# Tuning a minibinder against shikimate kinase

The starting design is an 81-residue minibinder that rests two helices against bacterial shikimate kinase. Every structure here, and every verdict on whether a mutation raises, lowers or preserves binding, is computed rather than measured.

Target sequence: MIILLNGSINSGKSTVAKILKARIGNTAVVEIDTLSEFIDWIPLEESIPINLENAASVTKNLTKRGINVILPYPLSKKDYDFLINDFETLNQKIHVVTLSPELEVALNNRGQRELDDWERDRIKYHYEQGVNCPSFGVIIDNSRQTPQETVNQILDYIK

Starting design: MQVLTERDKAELRSYLRRQLRAIKRGEPTGMSPARMYQFLANIARNYVLDAELKALIAEIAEKYLAGTEDEAEVARLVREN

In silico complex, binder last:
Amino acid sequence: MIILLNGSINSGKSTVAKILKARIGNTAVVEIDTLSEFIDWIPLEESIPINLENAASVTKNLTKRGINVILPYPLSKKDYDFLINDFETLNQKIHVVTLSPELEVALNNRGQRELDDWERDRIKYHYEQGVNCPSFGVIIDNSRQTPQETVNQILDYIK
Amino acid sequence: MQVLTERDKAELRSYLRRQLRAIKRGEPTGMSPARMYQFLANIARNYVLDAELKALIAEIAEKYLAGTEDEAEVARLVREN
Repeated sequence: MIILLNGSINSGKSTVAKILKARIGNTAVVEIDTLSEFIDWIPLEESIPINLENAASVTKNLTKRGINVILPYPLSKKDYDFLINDFETLNQKIHVVTLSPELEVALNNRGQRELDDWERDRIKYHYEQGVNCPSFGVIIDNSRQTPQETVNQILDYIK
Repeated sequence: MQVLTERDKAELRSYLRRQLRAIKRGEPTGMSPARMYQFLANIARNYVLDAELKALIAEIAEKYLAGTEDEAEVARLVREN
């Protein structure tokens, strides 16, 4: 199966993905942003389509071998459409889950990481673009959840 | 050389500041010295940089690549940018 784990920067995707991987077993987390390490740095808007295409190829390879895949990434509608269309021919169950904390919770670092002004502006941009409230998949408000509570809700949903 | 938008410069500045902070604290950067050289040199070769970006790149090279030919080459690339 494939789990698209959507949400803004600082929504808790990385922590939730790690716990969720351990609970499911035989699962890979494909961190799309680390795929930029294959190439020299380019501006973010130029790297996004390259990294998504590479992530889709890695996901198809892993699922062919019976390995489940979690893809934590902030999904625009365009990014979602690309991935769903590219996975169309796979015989795989696809779950789409959005972590949607209140904006103030995301901006206040959830107590885990210092944010600079660019990172705060990027979070606000994601909320303005509706990354936190997509028309696709399920939406989880994890503002007042532990990561374990969020994972339990995801597991109940994907059963 | 490519001209960066203000948004792209802000993104790059944020990334370089995080790398420099990790170096100053002795925390992992996620890059070997060789990989850091390639990263800094690529940016200095390919993009028009403002004074702040140049200063960040130069300081990272000084602290992370200290006493190497790679440090000297990054300094040259920044100076010539």

The binder's L4, L12, F39 and Y47 gather around W41, a tryptophan in a target loop. Along helix 1, binder E11 lies against target L44 and W118, while binder S14 and R18 reach target D116. From helix 2, binder R35 and N42 meet the target between E37 and W41. Each variant is built on the running best and compared with it.

1. How does Q2R+S14Y rate: helpful, harmful or neutral? Prediction: It helps. Binder loop residue Q2 only grazes target E46, whereas arginine forms a salt bridge with it and rests on target P43. In helix 1, tyrosine trades serine's hydrogen bond to target D116 for one to E119 and spreads across target D116, W118 and E119. Either mutation could supply the gain, and both are carried forward.

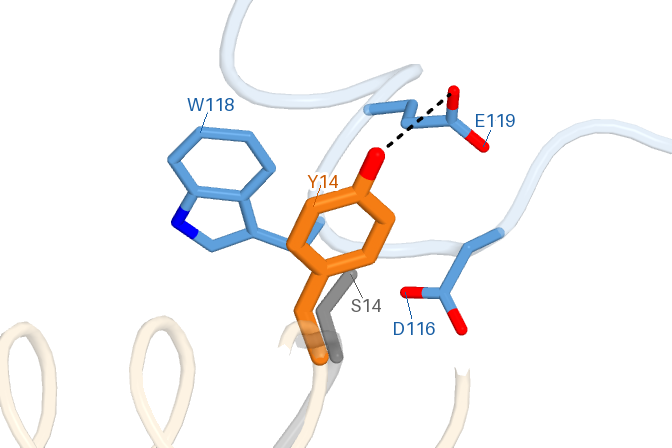
S14Y beside target D116, W118 and E119, with the old side chain in gray, the new one in orange and target residues in blue. The close-ups each come from a single predicted structure, whose polar contacts are dashed; the description keeps to bonds found in a majority of the models.

2. Does L4Y+R35E enhance binding? Prediction: No, it sharply reduces binding. Binder loop residue L4 had leaned on target W41, and R35 in helix 2 had hydrogen-bonded to the backbone of target E37. The variant cannot be placed reliably, so explanations are tentative: tyrosine may crowd the tryptophan, and glutamate may be repelled by this acidic stretch.

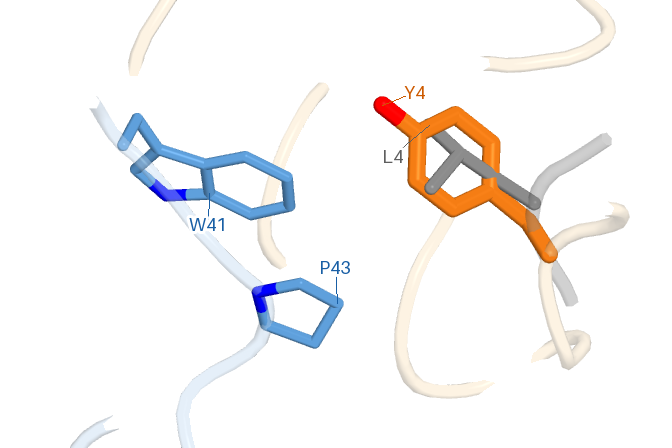
L4Y with target W41 and P43.

3. How does predicted affinity change with E11Q+N42K? Prediction: It falls steeply. Binder E11 touches target W41, L44 and W118 and hydrogen-bonds to the L44 backbone. Glutamine bonds to W41 instead and loses W118. On helix 2, lysine gives up asparagine's contact with target D40. The whole binder shifts, and either loss could contribute.

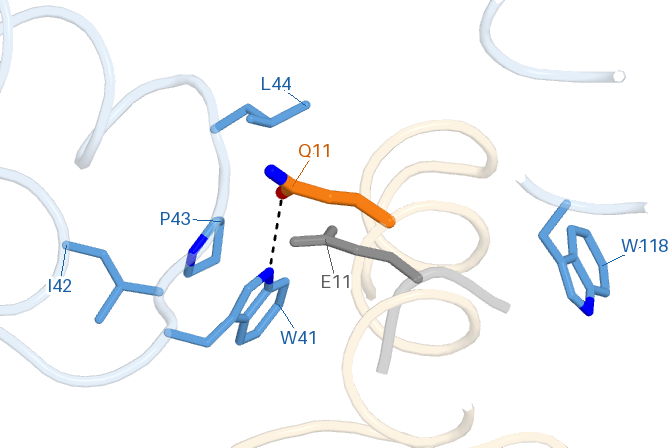
E11Q among target W41, I42, P43, L44 and W118.

4. Does E11A+Y14R compromise binding? Prediction: Yes, severely. No dependable bound arrangement emerges for this pair of helix 1 mutations. Alanine probably cannot cover target L44 and W118 as glutamate does. Arginine might seem a match for target D116 and E119, but it removes the ring that lay across that patch.

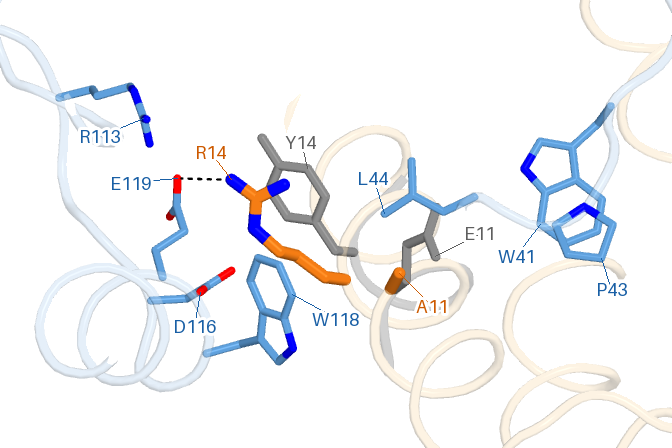
E11A+Y14R near target W41, L44, D116, W118 and E119.

5. What does L12M+Y14I do to recognition of the target? Prediction: Recognition suffers. In helix 1, methionine keeps leucine's contact with target W41. Isoleucine holds on to target W118 but loses tyrosine's reach to D116 and E119, hydrogen bond included. That makes position 14 the likelier cause, since a hydrocarbon side chain offers those acids no polar partner.

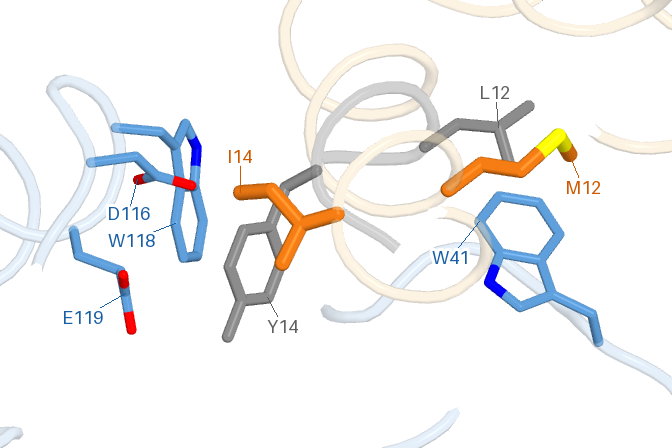
L12M+Y14I with target W41, D116, W118 and E119.

6. Is E11K+R35N helpful, harmful or neutral? Prediction: It hurts badly. Lysine at binder position 11 retains target W118 but loses W41 and L44, and it cannot accept a backbone hydrogen bond as glutamate can. Binder N35 drops arginine's bond to target E37 and finds no lasting partner. New contacts from binder D8 and A10 apparently fail to compensate.

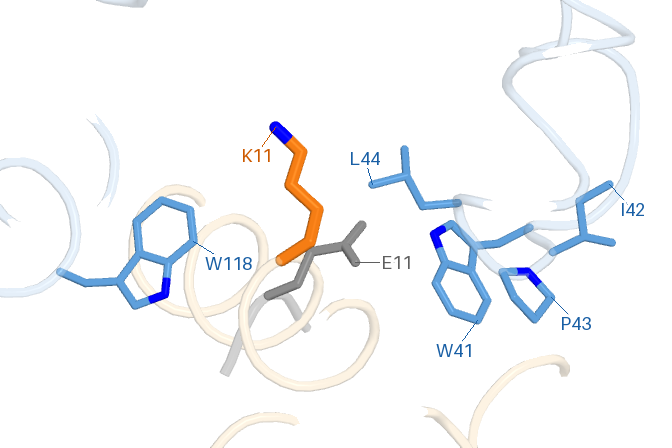
E11K beside target W41, L44 and W118.

7. Does R2F+F39R strengthen binding? Prediction: No, it weakens binding. Phenylalanine at binder position 2 has no charge to pair with target E46 and also leaves P43. On helix 2, R39 stays against target W41, as F39 did, and adds a hydrogen bond to the backbone of target I39. The lost salt bridge may outweigh that addition.

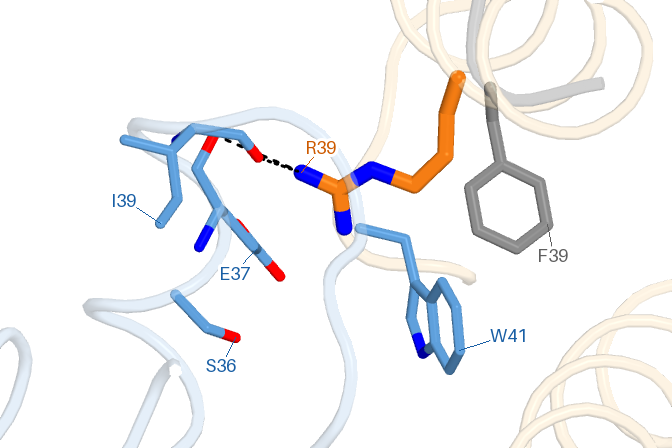
F39R with target S36, E37, I39 and W41.

8. What happens to predicted affinity with R2Y+N42G? Prediction: It falls. Like phenylalanine, tyrosine in the binder's opening loop fails to replace arginine's contacts with target P43 and E46. Glycine strips away the helix 2 side chain that rested on target D40. Binder N46 picks up a hydrogen bond to D40, seemingly too little to cover the losses.

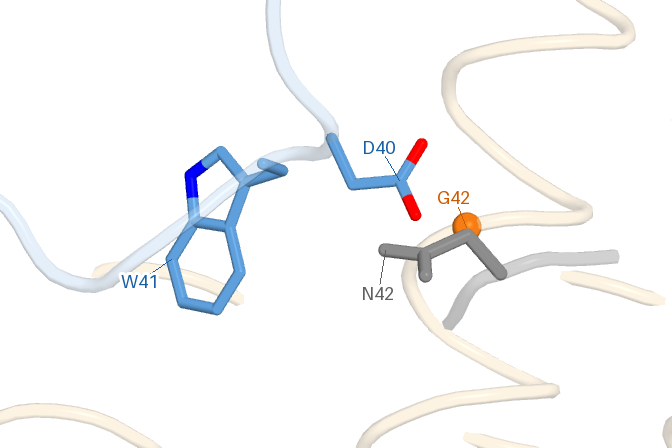
N42G next to target D40 and W41.

9. Is binding compromised by Y14I+Y47T? Prediction: Yes, heavily. Binder Y14 had covered the target's W118 patch, while loop residue Y47 had pressed against target W41 and bonded to its backbone. Shorter, branched side chains could loosen both regions at once, though the modelled complex is too uncertain to show new contacts.

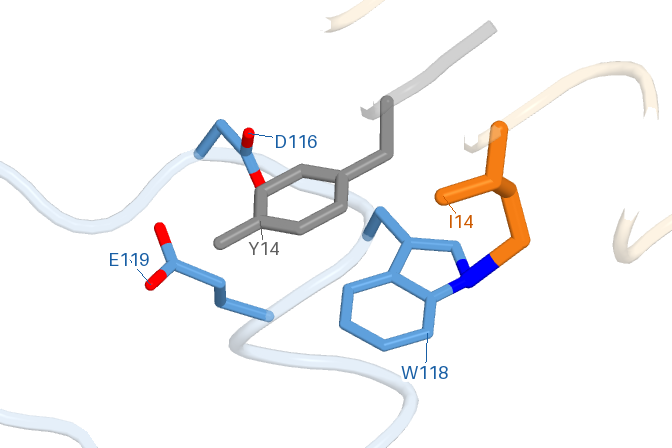
Y14I facing target D116, W118 and E119.

10. How does E11L+R17L affect recognition? Prediction: Recognition suffers greatly. Leucine at binder position 11 still touches target L44, but loses the backbone bond along with W41 and W118. Farther along helix 1, L17 gives up arginine's faint contact with target D116. The binder moves, and its Y14 no longer bonds to target E119. Hydrophobicity alone seems insufficient at position 11.

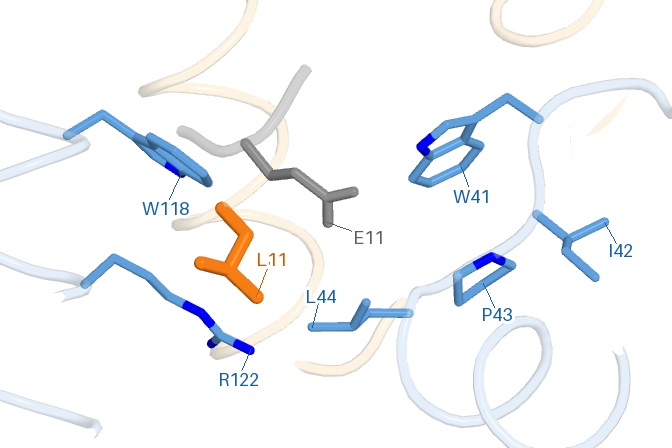
E11L among target W41, L44, W118 and R122.

11. Does R7W+D8F help, hurt or make no difference? Prediction: It hurts. In helix 1, R7 only brushed target Y125, and tryptophan settles on target D121. Phenylalanine sits on target P43, as aspartate did. Elsewhere, binder L4 leaves target W41 and binder Y14 loses its bond to target E119, suggesting that the added bulk disturbs existing contacts.

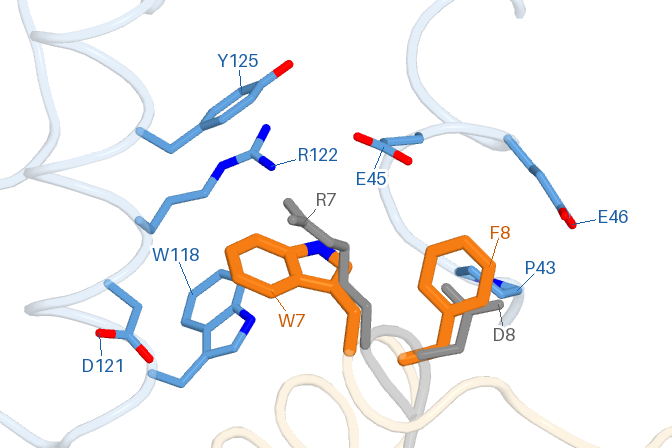
R7W+D8F near target P43, D121 and Y125.

12. Does R2Q+N42S enhance binding? Prediction: No, it greatly reduces binding. Restoring glutamine at binder position 2 removes the salt bridge to target E46 and the contact with P43, and the binder changes position. Serine at 42 still rests on target D40. Suspicion therefore falls mainly on the missing positive charge.

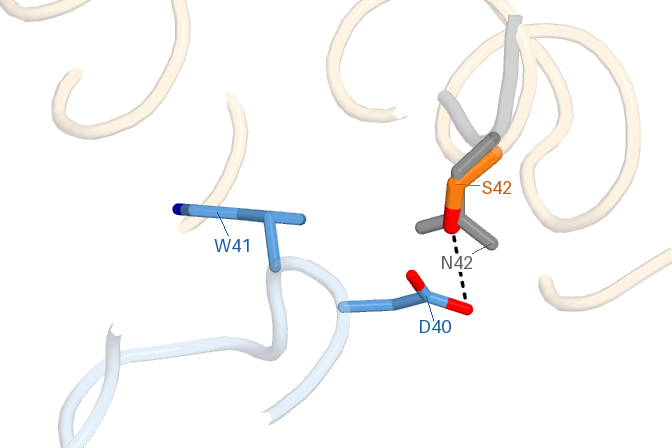
N42S beside target D40 and W41.

13. How does predicted affinity respond to D8E+E11P? Prediction: It holds about steady. Binder E8 keeps aspartate's contact with target P43, though it approaches the like-charged target E46. Proline, usually awkward in a helix, loses glutamate's backbone bond and its contact with target W41, yet still touches both L44 and W118. Spanning that pair may matter more than charge. Neither mutation is kept.

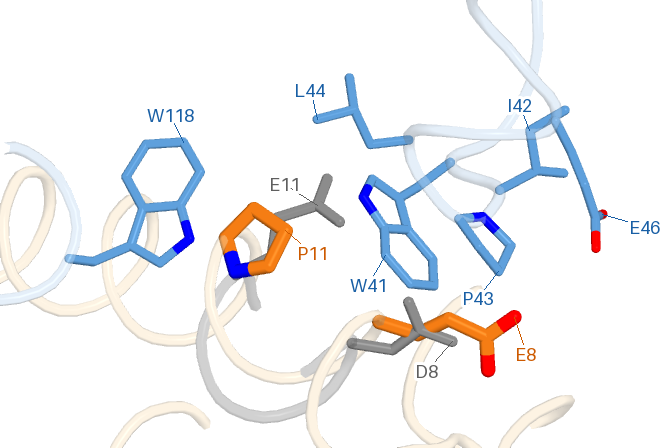
D8E+E11P with target W41, P43, L44, E46 and W118.

14. Does R35N+F39N compromise binding? Prediction: It doesn't; it strengthens it. On helix 2, N35 surrenders arginine's bond to target E37 and only skims D40. Binder N39 exchanges phenylalanine's packing against target W41 for a hydrogen bond to its backbone and contact with D40, while binder I43 now meets the tryptophan. A small amide plausibly suits this loop's available backbone. Both mutations join the running best.

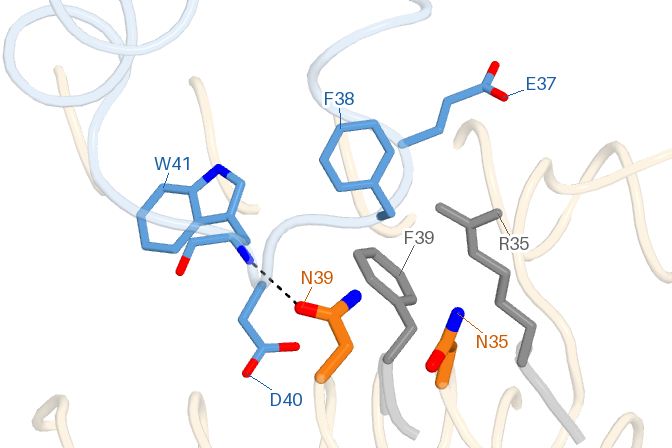
R35N+F39N along target E37, F38, D40 and W41.

15. What is the effect of A10W+Y15M on recognition? Prediction: Recognition suffers. In helix 1, A10 scarcely reached target W118, whereas tryptophan lies against target R122 and Y125. Methionine preserves tyrosine's contact with target W41. However, the binder shifts and its E11 leaves target W41 and W118 for a salt bridge with R122. The new contacts may come at the expense of more useful ones.

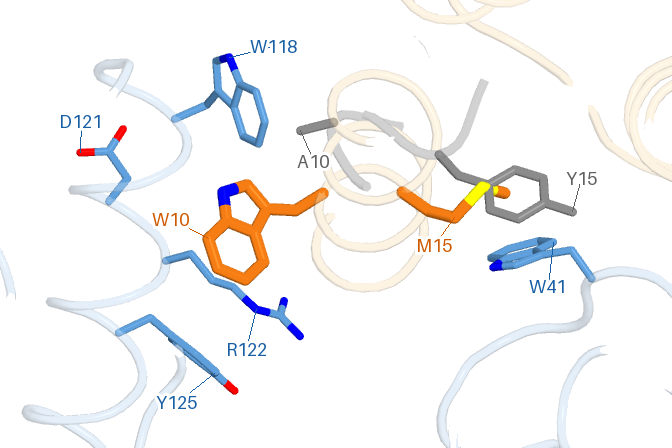
A10W+Y15M near target W41, W118, R122 and Y125.

16. How does R2K+N42S rate: helpful, harmful or neutral? Prediction: Roughly neutral. Lysine maintains the binder loop's salt bridge to target E46. Serine loses asparagine's hydrogen bond to target D40 but stays in contact. N42S fared far worse alongside R2Q, which points to the charge at position 2, although that variant had a different parent. The running best is unchanged.

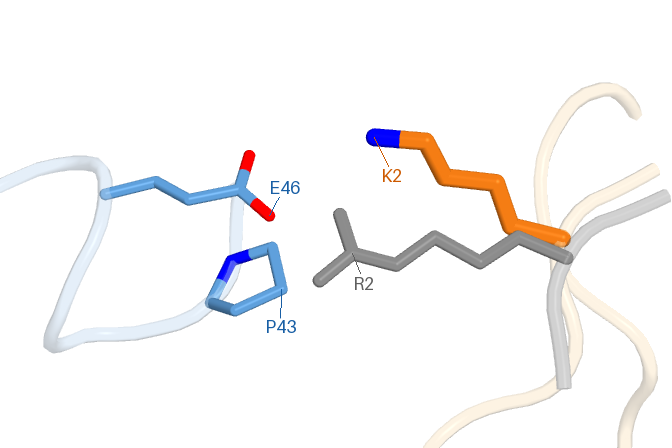
R2K with target P43 and E46.

17. Does Y14S+Q38G enhance binding? Prediction: Yes, it does. Serine returns to binder position 14, bonding to target D116 in place of E119 and still touching W118. On helix 2, glycine is as marginal a neighbor of target D40 as glutamine was. These contacts do not clearly explain the gain, but tyrosine is evidently dispensable here. Both mutations are carried forward.

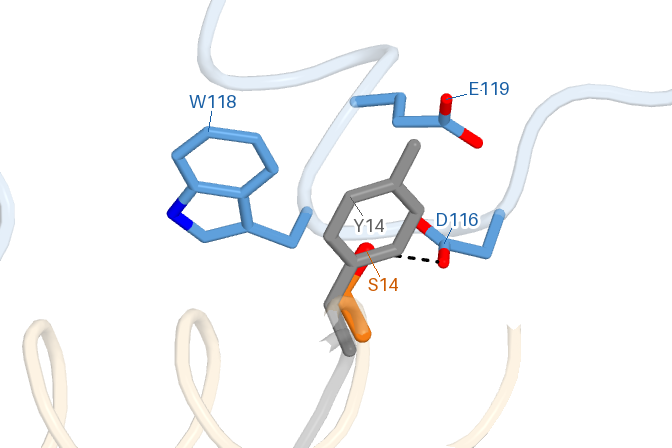
Y14S beside target D116, W118 and E119.

18. How does predicted affinity change with R21W+N39H? Prediction: It falls sharply. In helix 1, tryptophan replaces a like-charge encounter with target R113 by packing against it. On helix 2, histidine keeps asparagine's bond to the target W41 backbone and adds bonds to the E37 and I39 backbones. Both look attractive locally, yet binder E11 loses its hold on target W41. That may contribute, though the contacts leave the size of the drop unexplained.

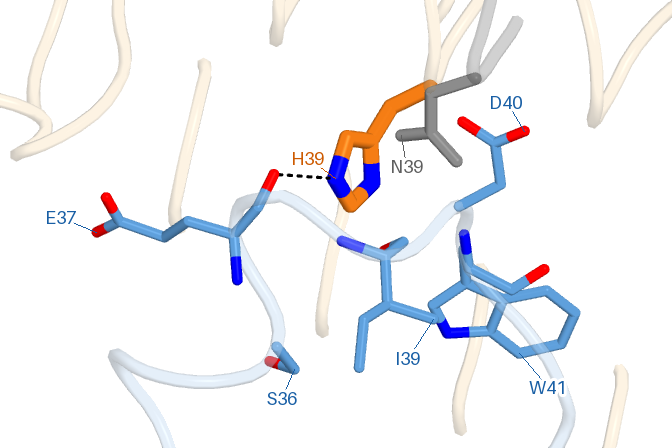
N39H along target E37, I39, D40 and W41.

The best design overall is variant 17, which is predicted to bind far better than the start and has a confidently modelled interface. It carries Q2R+R35N+Q38G+F39N, with position 14 back at serine.

Final design: MRVLTERDKAELRSYLRRQLRAIKRGEPTGMSPANMYGNLANIARNYVLDAELKALIAEIAEKYLAGTEDEAEVARLVREN

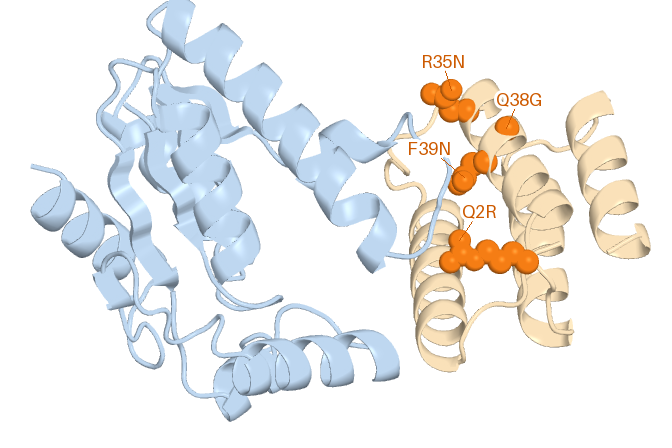
The final complex, with the target in pale blue, the binder in pale orange and side chains that differ from the start as orange spheres.

So what does this target want? Mutations came in pairs, so preferences at single positions are inferences. The predictions favor a binder that surrounds target W41 with hydrophobic and aromatic side chains, here L4, L12, Y15, I43 and Y47. They also favor arginine or lysine at binder position 2, opposite target E46, and a residue at 11 that spans target L44 and W118. Glutamate does this while adding hydrogen bonds, and proline is tolerated alongside D8E.

At binder position 14, the favored side chains are serine and tyrosine, which touch target W118 and offer a hydroxyl to a neighboring acid. Helix 2 does best with compact polar residues at 39 and 42 against target D40, with N39 also bonding to the target W41 backbone.

The predictions argue against an uncharged residue at binder position 2, replacements at 11 that release either target L44 or W118, and isoleucine or arginine at 14. Extra bulk also deserves caution: the variants with tryptophan at 7, 10 or 21 all gain local contacts, lose others at target W41, and are predicted to bind less well.